User: A phenylalanine sits among leucines in the helices of my target site, on an IS204/IS1001/IS1096/IS1165 transposase zinc-finger domain-containing protein from Aurantimonadaceae. I have a 65-residue minibinder to edit against it.

Target: MPSAISLSSLIPAGLSVERFEVVDRVLFVTASARTPEAACPSCGRPSRRRHSRYVRNVSDLPSAGRYVRLLLITRRFRCDITSCRRKIFAERFGDEVVAQRARRTGRMECIVHHLGLALGGRPAACFAQRLMMPVSNDTLLRVVRMAVGSSGRSAKNCMVVSRWPVQQHHSVRERVAIHPPHGI

Starting binder: MPRYSFRDLEAVRRGDRGEVRRALAERPAPSSIDDLLFLVELRAIGLIDPDDFIRLVRAWRRRRQ

In silico complex, binder last:
Amino acid sequence: MPSAISLSSLIPAGLSVERFEVVDRVLFVTASARTPEAACPSCGRPSRRRHSRYVRNVSDLPSAGRYVRLLLITRRFRCDITSCRRKIFAERFGDEVVAQRARRTGRMECIVHHLGLALGGRPAACFAQRLMMPVSNDTLLRVVRMAVGSSGRSAKNCMVVSRWPVQQHHSVRERVAIHPPHGI
Amino acid sequence: MPRYSFRDLEAVRRGDRGEVRRALAERPAPSSIDDLLFLVELRAIGLIDPDDFIRLVRAWRRRRQ
């Protein structure tokens, strides 16, 4: 069936999709925050003074047999609060979407965690790679060790995935034909 | 014998969690790598909860033994 249940339609609240692009077996989703401001992580005050921006390449769950890369346009802002020691900061998206410096979305981390609980570290790493969710053996071993004797407790940390229902992202268009662009 | 596989998206596309749970209960247990990918997709869009996901992955593991 076509992409009626495509995971690419699961865009977190607060983000806007700039483009979808398929290159080989990878779906690239370029997204940015909707608001003109971001809160300083040190003092909490909002800033609208943009300094720079960069793109974070974040792995997400596979969709329709493709790897998914979230290309998250991340803006840096200046903090103008004189009592605050922080001068420049990058906006944050919340751990449910993507933790600071994380290379995987929160929902991908959750699924990797659950695979580790169900299968054990080494088998889970093997199958995660086959499921187009490559993670290292070391990552899965850490996840399993943290959850030893607490598999039920780990379910609370993974409830983030259940908060991204497909129907809440109906504004995303997925019917556009995607061609290999030479501007990759 | 039924023509539906574990990965029949018709039932999932139109259903809610209860309908998906019933449809999955009526199908053979997951057995292929594509079945695991389907479970990942269902978990990602919230059509199965974490406990059901773990249970079904473990059932898949047992079938491969």

Advisor: Nothing here is measured in a lab: structures and outcomes alike are computed predictions. Each trial edits the incumbent, the best binder so far, and is compared with it. The starting design is the first incumbent, and it has no reliable placement on the target.

User: Following L36A and V40G, both in the binder's third helix, how does its binding compare with the incumbent's?

Advisor: It is predicted to bind worse. Neither version docks convincingly, so contacts cannot explain the drop. Both edits remove hydrophobic bulk, and glycine tends to loosen a helix, but their effects cannot be separated. Both are dropped.

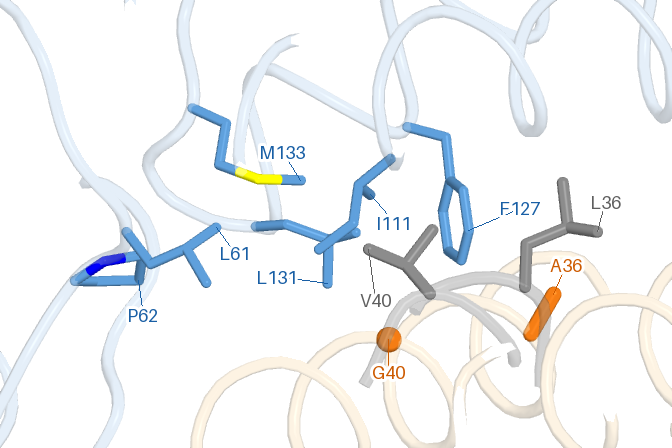
L36A and V40G near target L61, P62, F127 and L131, with old side chains in gray, new ones in orange and target residues in blue. In every panel, a dashed line is a polar contact in that particular model; the text goes by what most predictions agree on, which may be fewer bonds.

User: Assess whether E10A, in the first helix, is likely to gain or lose affinity.

Advisor: Likely neither; predicted affinity holds. Removing this negative charge leaves the binder still without a dependable pose, so the starting design stays.

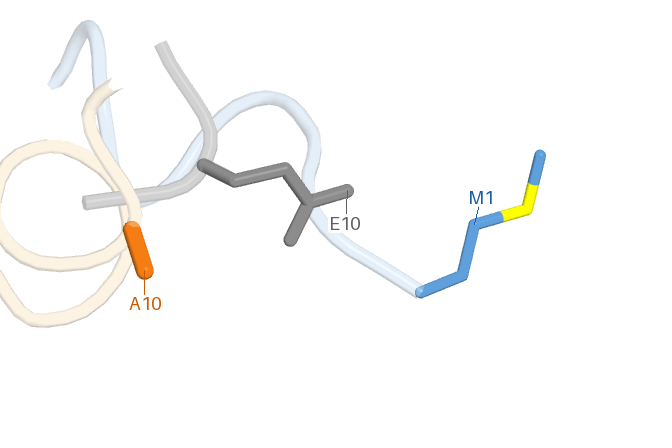
E10A, with target M1 drawn.

User: Claim: R43I with I45L, in the third helix, makes a better binder. Agree or disagree?

Advisor: Agree, it is predicted to bind far better. A well-defined pose appears, with binder I43 against target I111 and binder L45 against target I5 and S9. Replacing a charged arginine with isoleucine plausibly suits the greasy I111, while leucine favors a helix more than isoleucine does. Since the edits come together, neither gets sole credit. The pair becomes the incumbent.

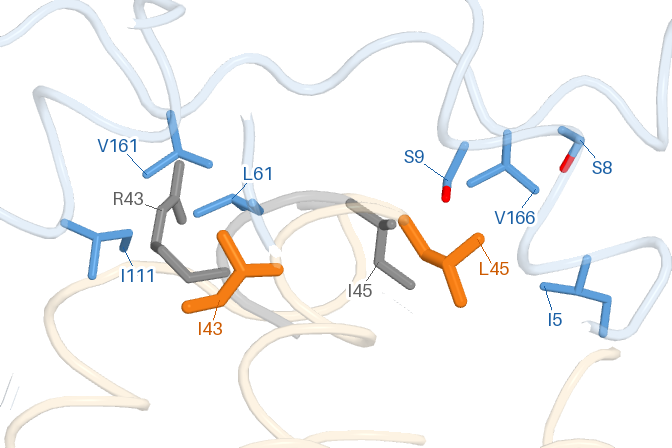
R43I and I45L, with target residues including I5, S9, L61 and I111.

User: Should G46R, in the loop after that helix, be considered a gain-of-binding variant?

Advisor: No, it loses binding in the prediction. The glycine only grazes target R163. The arginine hydrogen-bonds to the backbone of target S8 and S9 and lies against S9 and W164, but comes close to the target's positive R107. The pose shifts: binder I43 gains target L61, while binder L45, P50 and I54 lose target S9, H114 and A118, respectively. Charge repulsion or the loss of glycine's flexibility may outweigh the new bonds. The binder keeps G46.

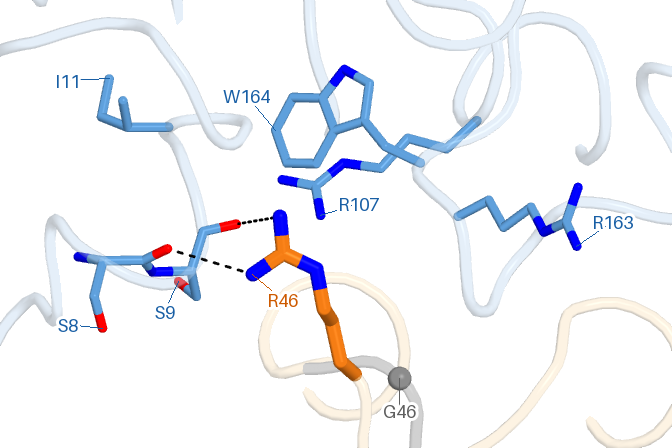
G46R, with target S8, S9, R107, R163 and W164.

User: Is the effect of A44K, in the third helix, positive, negative or null?

Advisor: Positive, according to the prediction. The alanine's backbone hydrogen-bonds to target R107. The lysine instead bonds to the backbone of target L61 and rests along L61 and R107. As the pose adjusts, target I5 trades binder L45 for binder E41. Lysine's long chain and amino tip may make up for the like charge of R107 in this setting. The edit is carried forward.

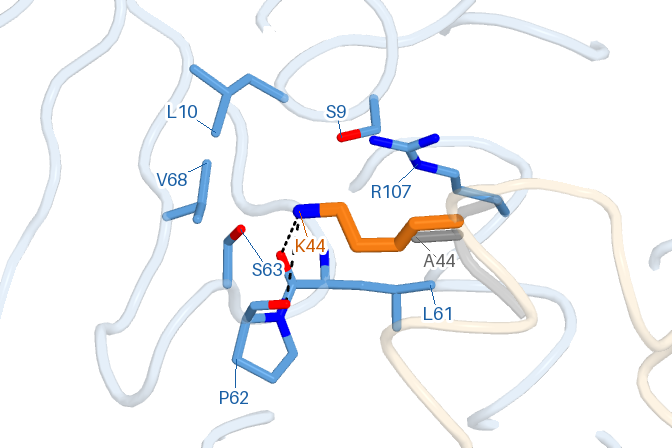
A44K, with target L61, P62, S63 and R107 among the residues drawn.

User: Tell me what R63A, in the fourth helix, does to affinity.

Advisor: It leaves predicted affinity about unchanged. Neither arginine nor alanine makes a lasting contact with the target here, which probably explains the indifference. Binder E41 slips off target I5 at no evident cost. The incumbent stays.

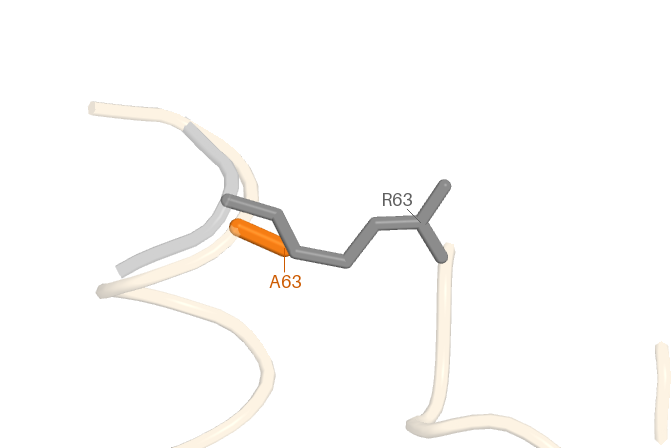
R63A, with no target residue near enough to draw.

User: After D51E, also in the fourth helix, how does the binder compare with the incumbent?

Advisor: It is expected to bind comparably. The aspartate hydrogen-bonds to target H114, whereas the longer glutamate merely brushes it. That bond therefore seems to contribute little. The edit is not kept.

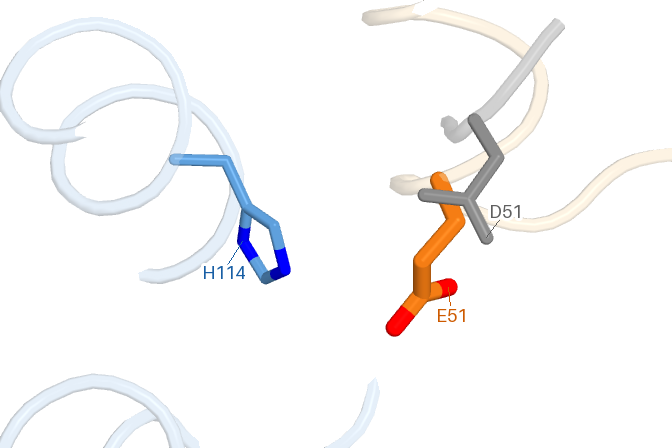
D51E, with target H114.

User: Is R61M, further along that helix, likely to gain or lose affinity?

Advisor: Likely neither, as modelled. Both side chains lean on target L119, suggesting that a long nonpolar stretch serves here with or without a charge. Elsewhere, binder F6 meets target M1, binder R58 bonds to the backbone of target A118, and binder E41 leaves target I5, for no net benefit. The binder keeps R61.

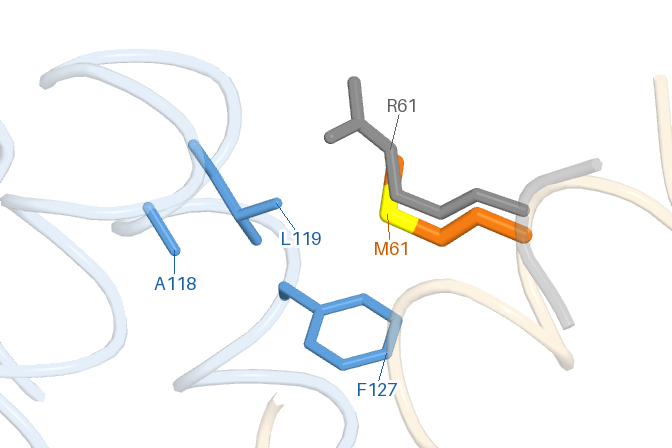
R61M, with target A118, L119 and F127.

User: Claim: V40W, in the third helix, improves on the incumbent. Agree or disagree?

Advisor: Disagree; it is predicted to bind far worse. The valine nestles against target L61 and P62, and with tryptophan the binder no longer finds a reliable pose. The likely reason is that the large rings cannot fit where the compact valine sits. The edit is rejected.

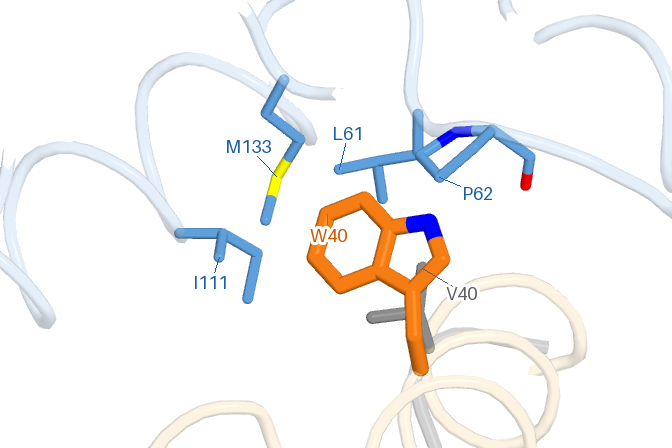
V40W laid onto the earlier design's pose, with target L61, P62, I111 and M133.

User: Does L37A, a turn earlier in that helix, count as a gain-of-binding variant?

Advisor: No, it is computed to lose binding. The leucine covers target L131 and M132, while alanine scarcely reaches L131, and the pose moves. This hydrophobic patch apparently needs a side chain long enough to reach it. The binder keeps L37.

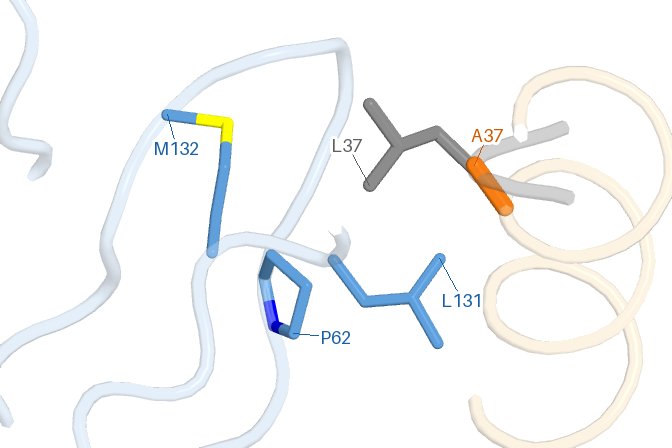
L37A, with target P62, L131 and M132.

User: Is the effect of W60Y, in the fourth helix, positive, negative or null?

Advisor: The predicted effect is positive. The tryptophan lies against target F127. Tyrosine preserves that contact and adds a hydrogen bond to target R130, while the pose shifts and binder E41 leaves target I5. A ring with a hydroxyl plausibly suits a spot where an aromatic residue adjoins a charged one. This variant becomes the incumbent.

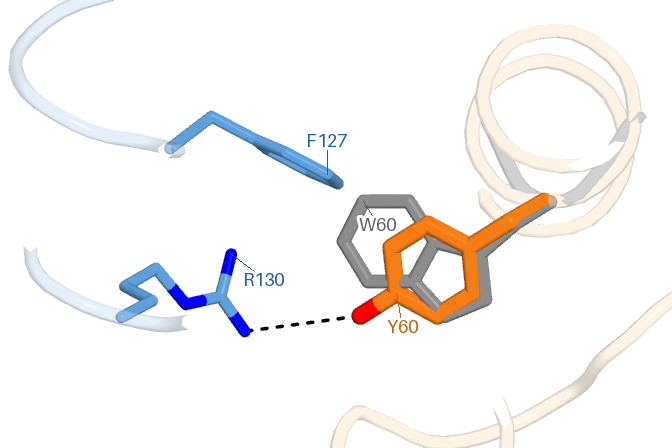
W60Y, with the old binder laid onto the new pose and target F127 and R130 drawn.

User: What does R3P, in the loop at the binder's N-terminus, do to affinity?

Advisor: It leaves it about the same in the prediction. Neither residue holds a contact with the target, so the lost charge and stiffer backbone seem unimportant. Binder L37 picks up target P62 without a noticeable payoff. The incumbent stands.

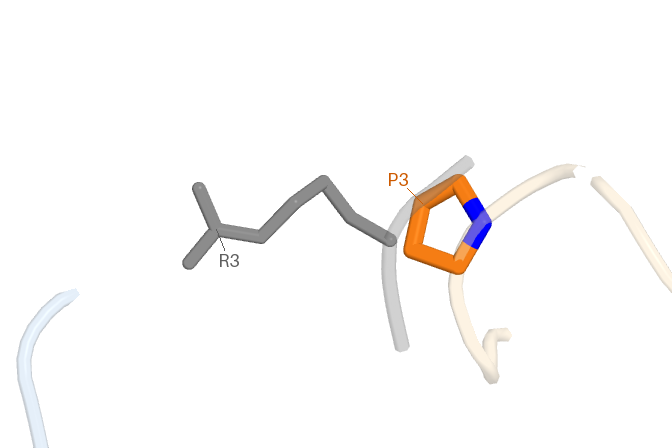
R3P, with no target residue within drawing distance.

User: With D51E and V57I together in the fourth helix, how does the binder compare?

Advisor: Its predicted binding is comparable. In this incumbent, binder D51 only skims target H114, and glutamate skims H114 and S162. At binder position 57, valine and isoleucine both sit against target F127. The pose shifts, and binder R58 loses target A118. Both edits conserve the chemistry, which may be why little changes. Neither is kept.

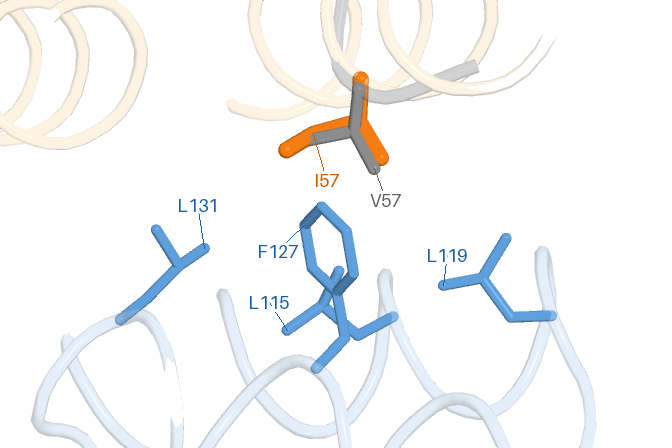
V57I, with target L115, L119, F127 and L131.

User: Assess K44A in the third helix combined with F53L in the fourth: is affinity likely to rise or fall?

Advisor: Likely neither; it holds in the model. Binder position 44 gives up lysine's bonds to the backbone of target L61 and P62, escapes the like charge of target R107, and regains its backbone bond to R107. Binder L53 hardly reaches target I111, which the phenylalanine rests against. In the shifted pose, binder L45 gains target I5 and binder D51 bonds to target H114, while binder I33 and P50 lose target L131 and I111, respectively.

Lysine's earlier advantage may depend on its surroundings, or F53L may offset its removal; this pairing cannot tell which. The incumbent stays.

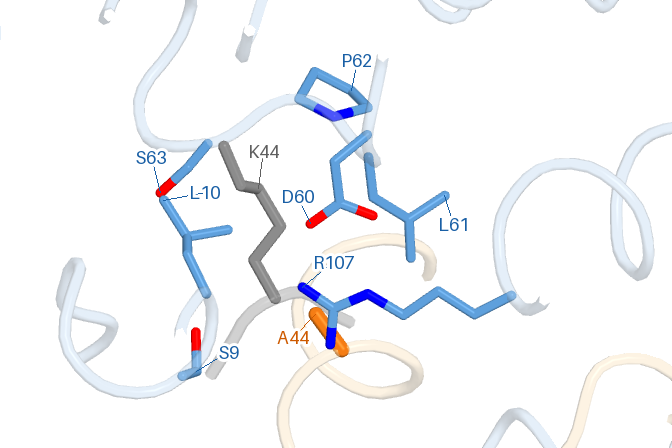
K44A, with target D60, L61, P62, S63 and R107 among the residues drawn.

User: Claim: G46A with I48K, in the loop between those helices, makes a better binder. Agree or disagree?

Advisor: Disagree; predicted binding is far worse. Neither original residue keeps a steady hold on the target, yet the variant has no trustworthy pose, so lost side-chain contacts do not explain it. The loop may need glycine to turn, which would also fit G46R, or isoleucine may support the binder's own fold. Neither edit can be singled out, and both are dropped.

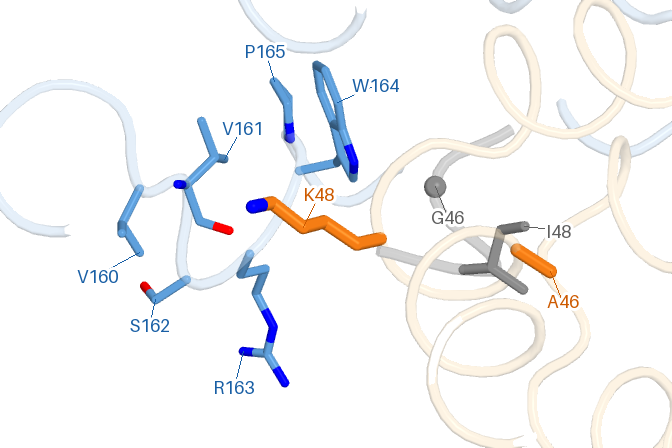
G46A and I48K laid onto the earlier design's pose, with target V160 through P165.

User: Should V57I on its own be considered a gain-of-binding variant?

Advisor: No, it is neutral in the prediction. The pose shifts, but isoleucine meets target F127 just as valine does, so the extra carbon seems to be tolerated without adding anything. The binder keeps V57.

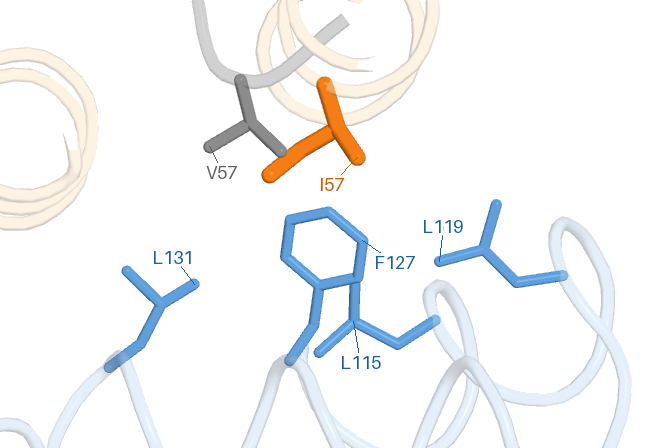
V57I alone, with target L115, L119, F127 and L131.

User: Which design comes out best overall?

Advisor: The one carrying R43I, A44K, I45L and W60Y. It is predicted to bind far better than the start, with a confidently modelled interface.

Final binder: MPRYSFRDLEAVRRGDRGEVRRALAERPAPSSIDDLLFLVELIKLGLIDPDDFIRLVRAYRRRRQ

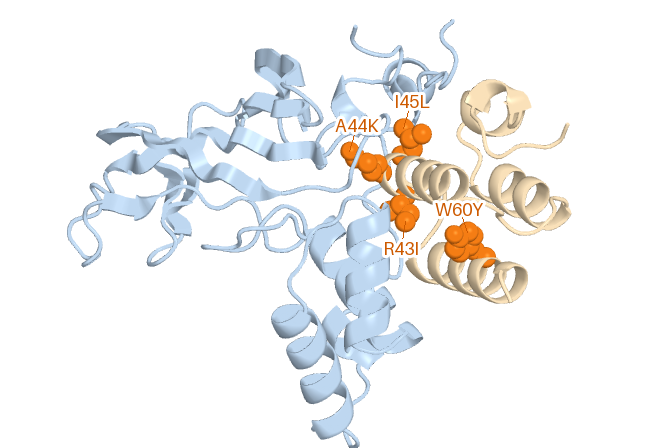
The whole final complex, with the target in pale blue, the binder in pale orange and side chains that differ from the start as orange spheres.

User: So what does this target want from a binder?

Advisor: The predictions favor a largely hydrophobic face built from the binder's third and fourth helices. In the third, binder I33, L36 and L37 gather on target L131, with position 37 needing more reach than alanine offers. Position 40 suits a compact valine against target L61 and P62. Binder I43 and L45, supported only as a pair, meet target I111 and S9. In the fourth, binder P50, F53 and I54 cover the target helix bearing I111, H114 and A118. Valine or isoleucine at 57 suits target F127, and arginine or methionine at 61 suits target L119.

The favored polar groups come with packing. Tyrosine at binder position 60 touches target F127 while bonding to R130. Lysine at 44 reaches the backbone of target L61 and P62, though its benefit may depend on context. Binder E41 also bonds to target S63 and the backbone of A64, but no trial tests it.

The predictions argue against tryptophan at binder position 40, trimming 36 and 40 together, alanine at 37, arginine at 46, and the combined loop edits G46A and I48K. The edits tried at 3, 10, 51 and 63 make little difference to predicted binding.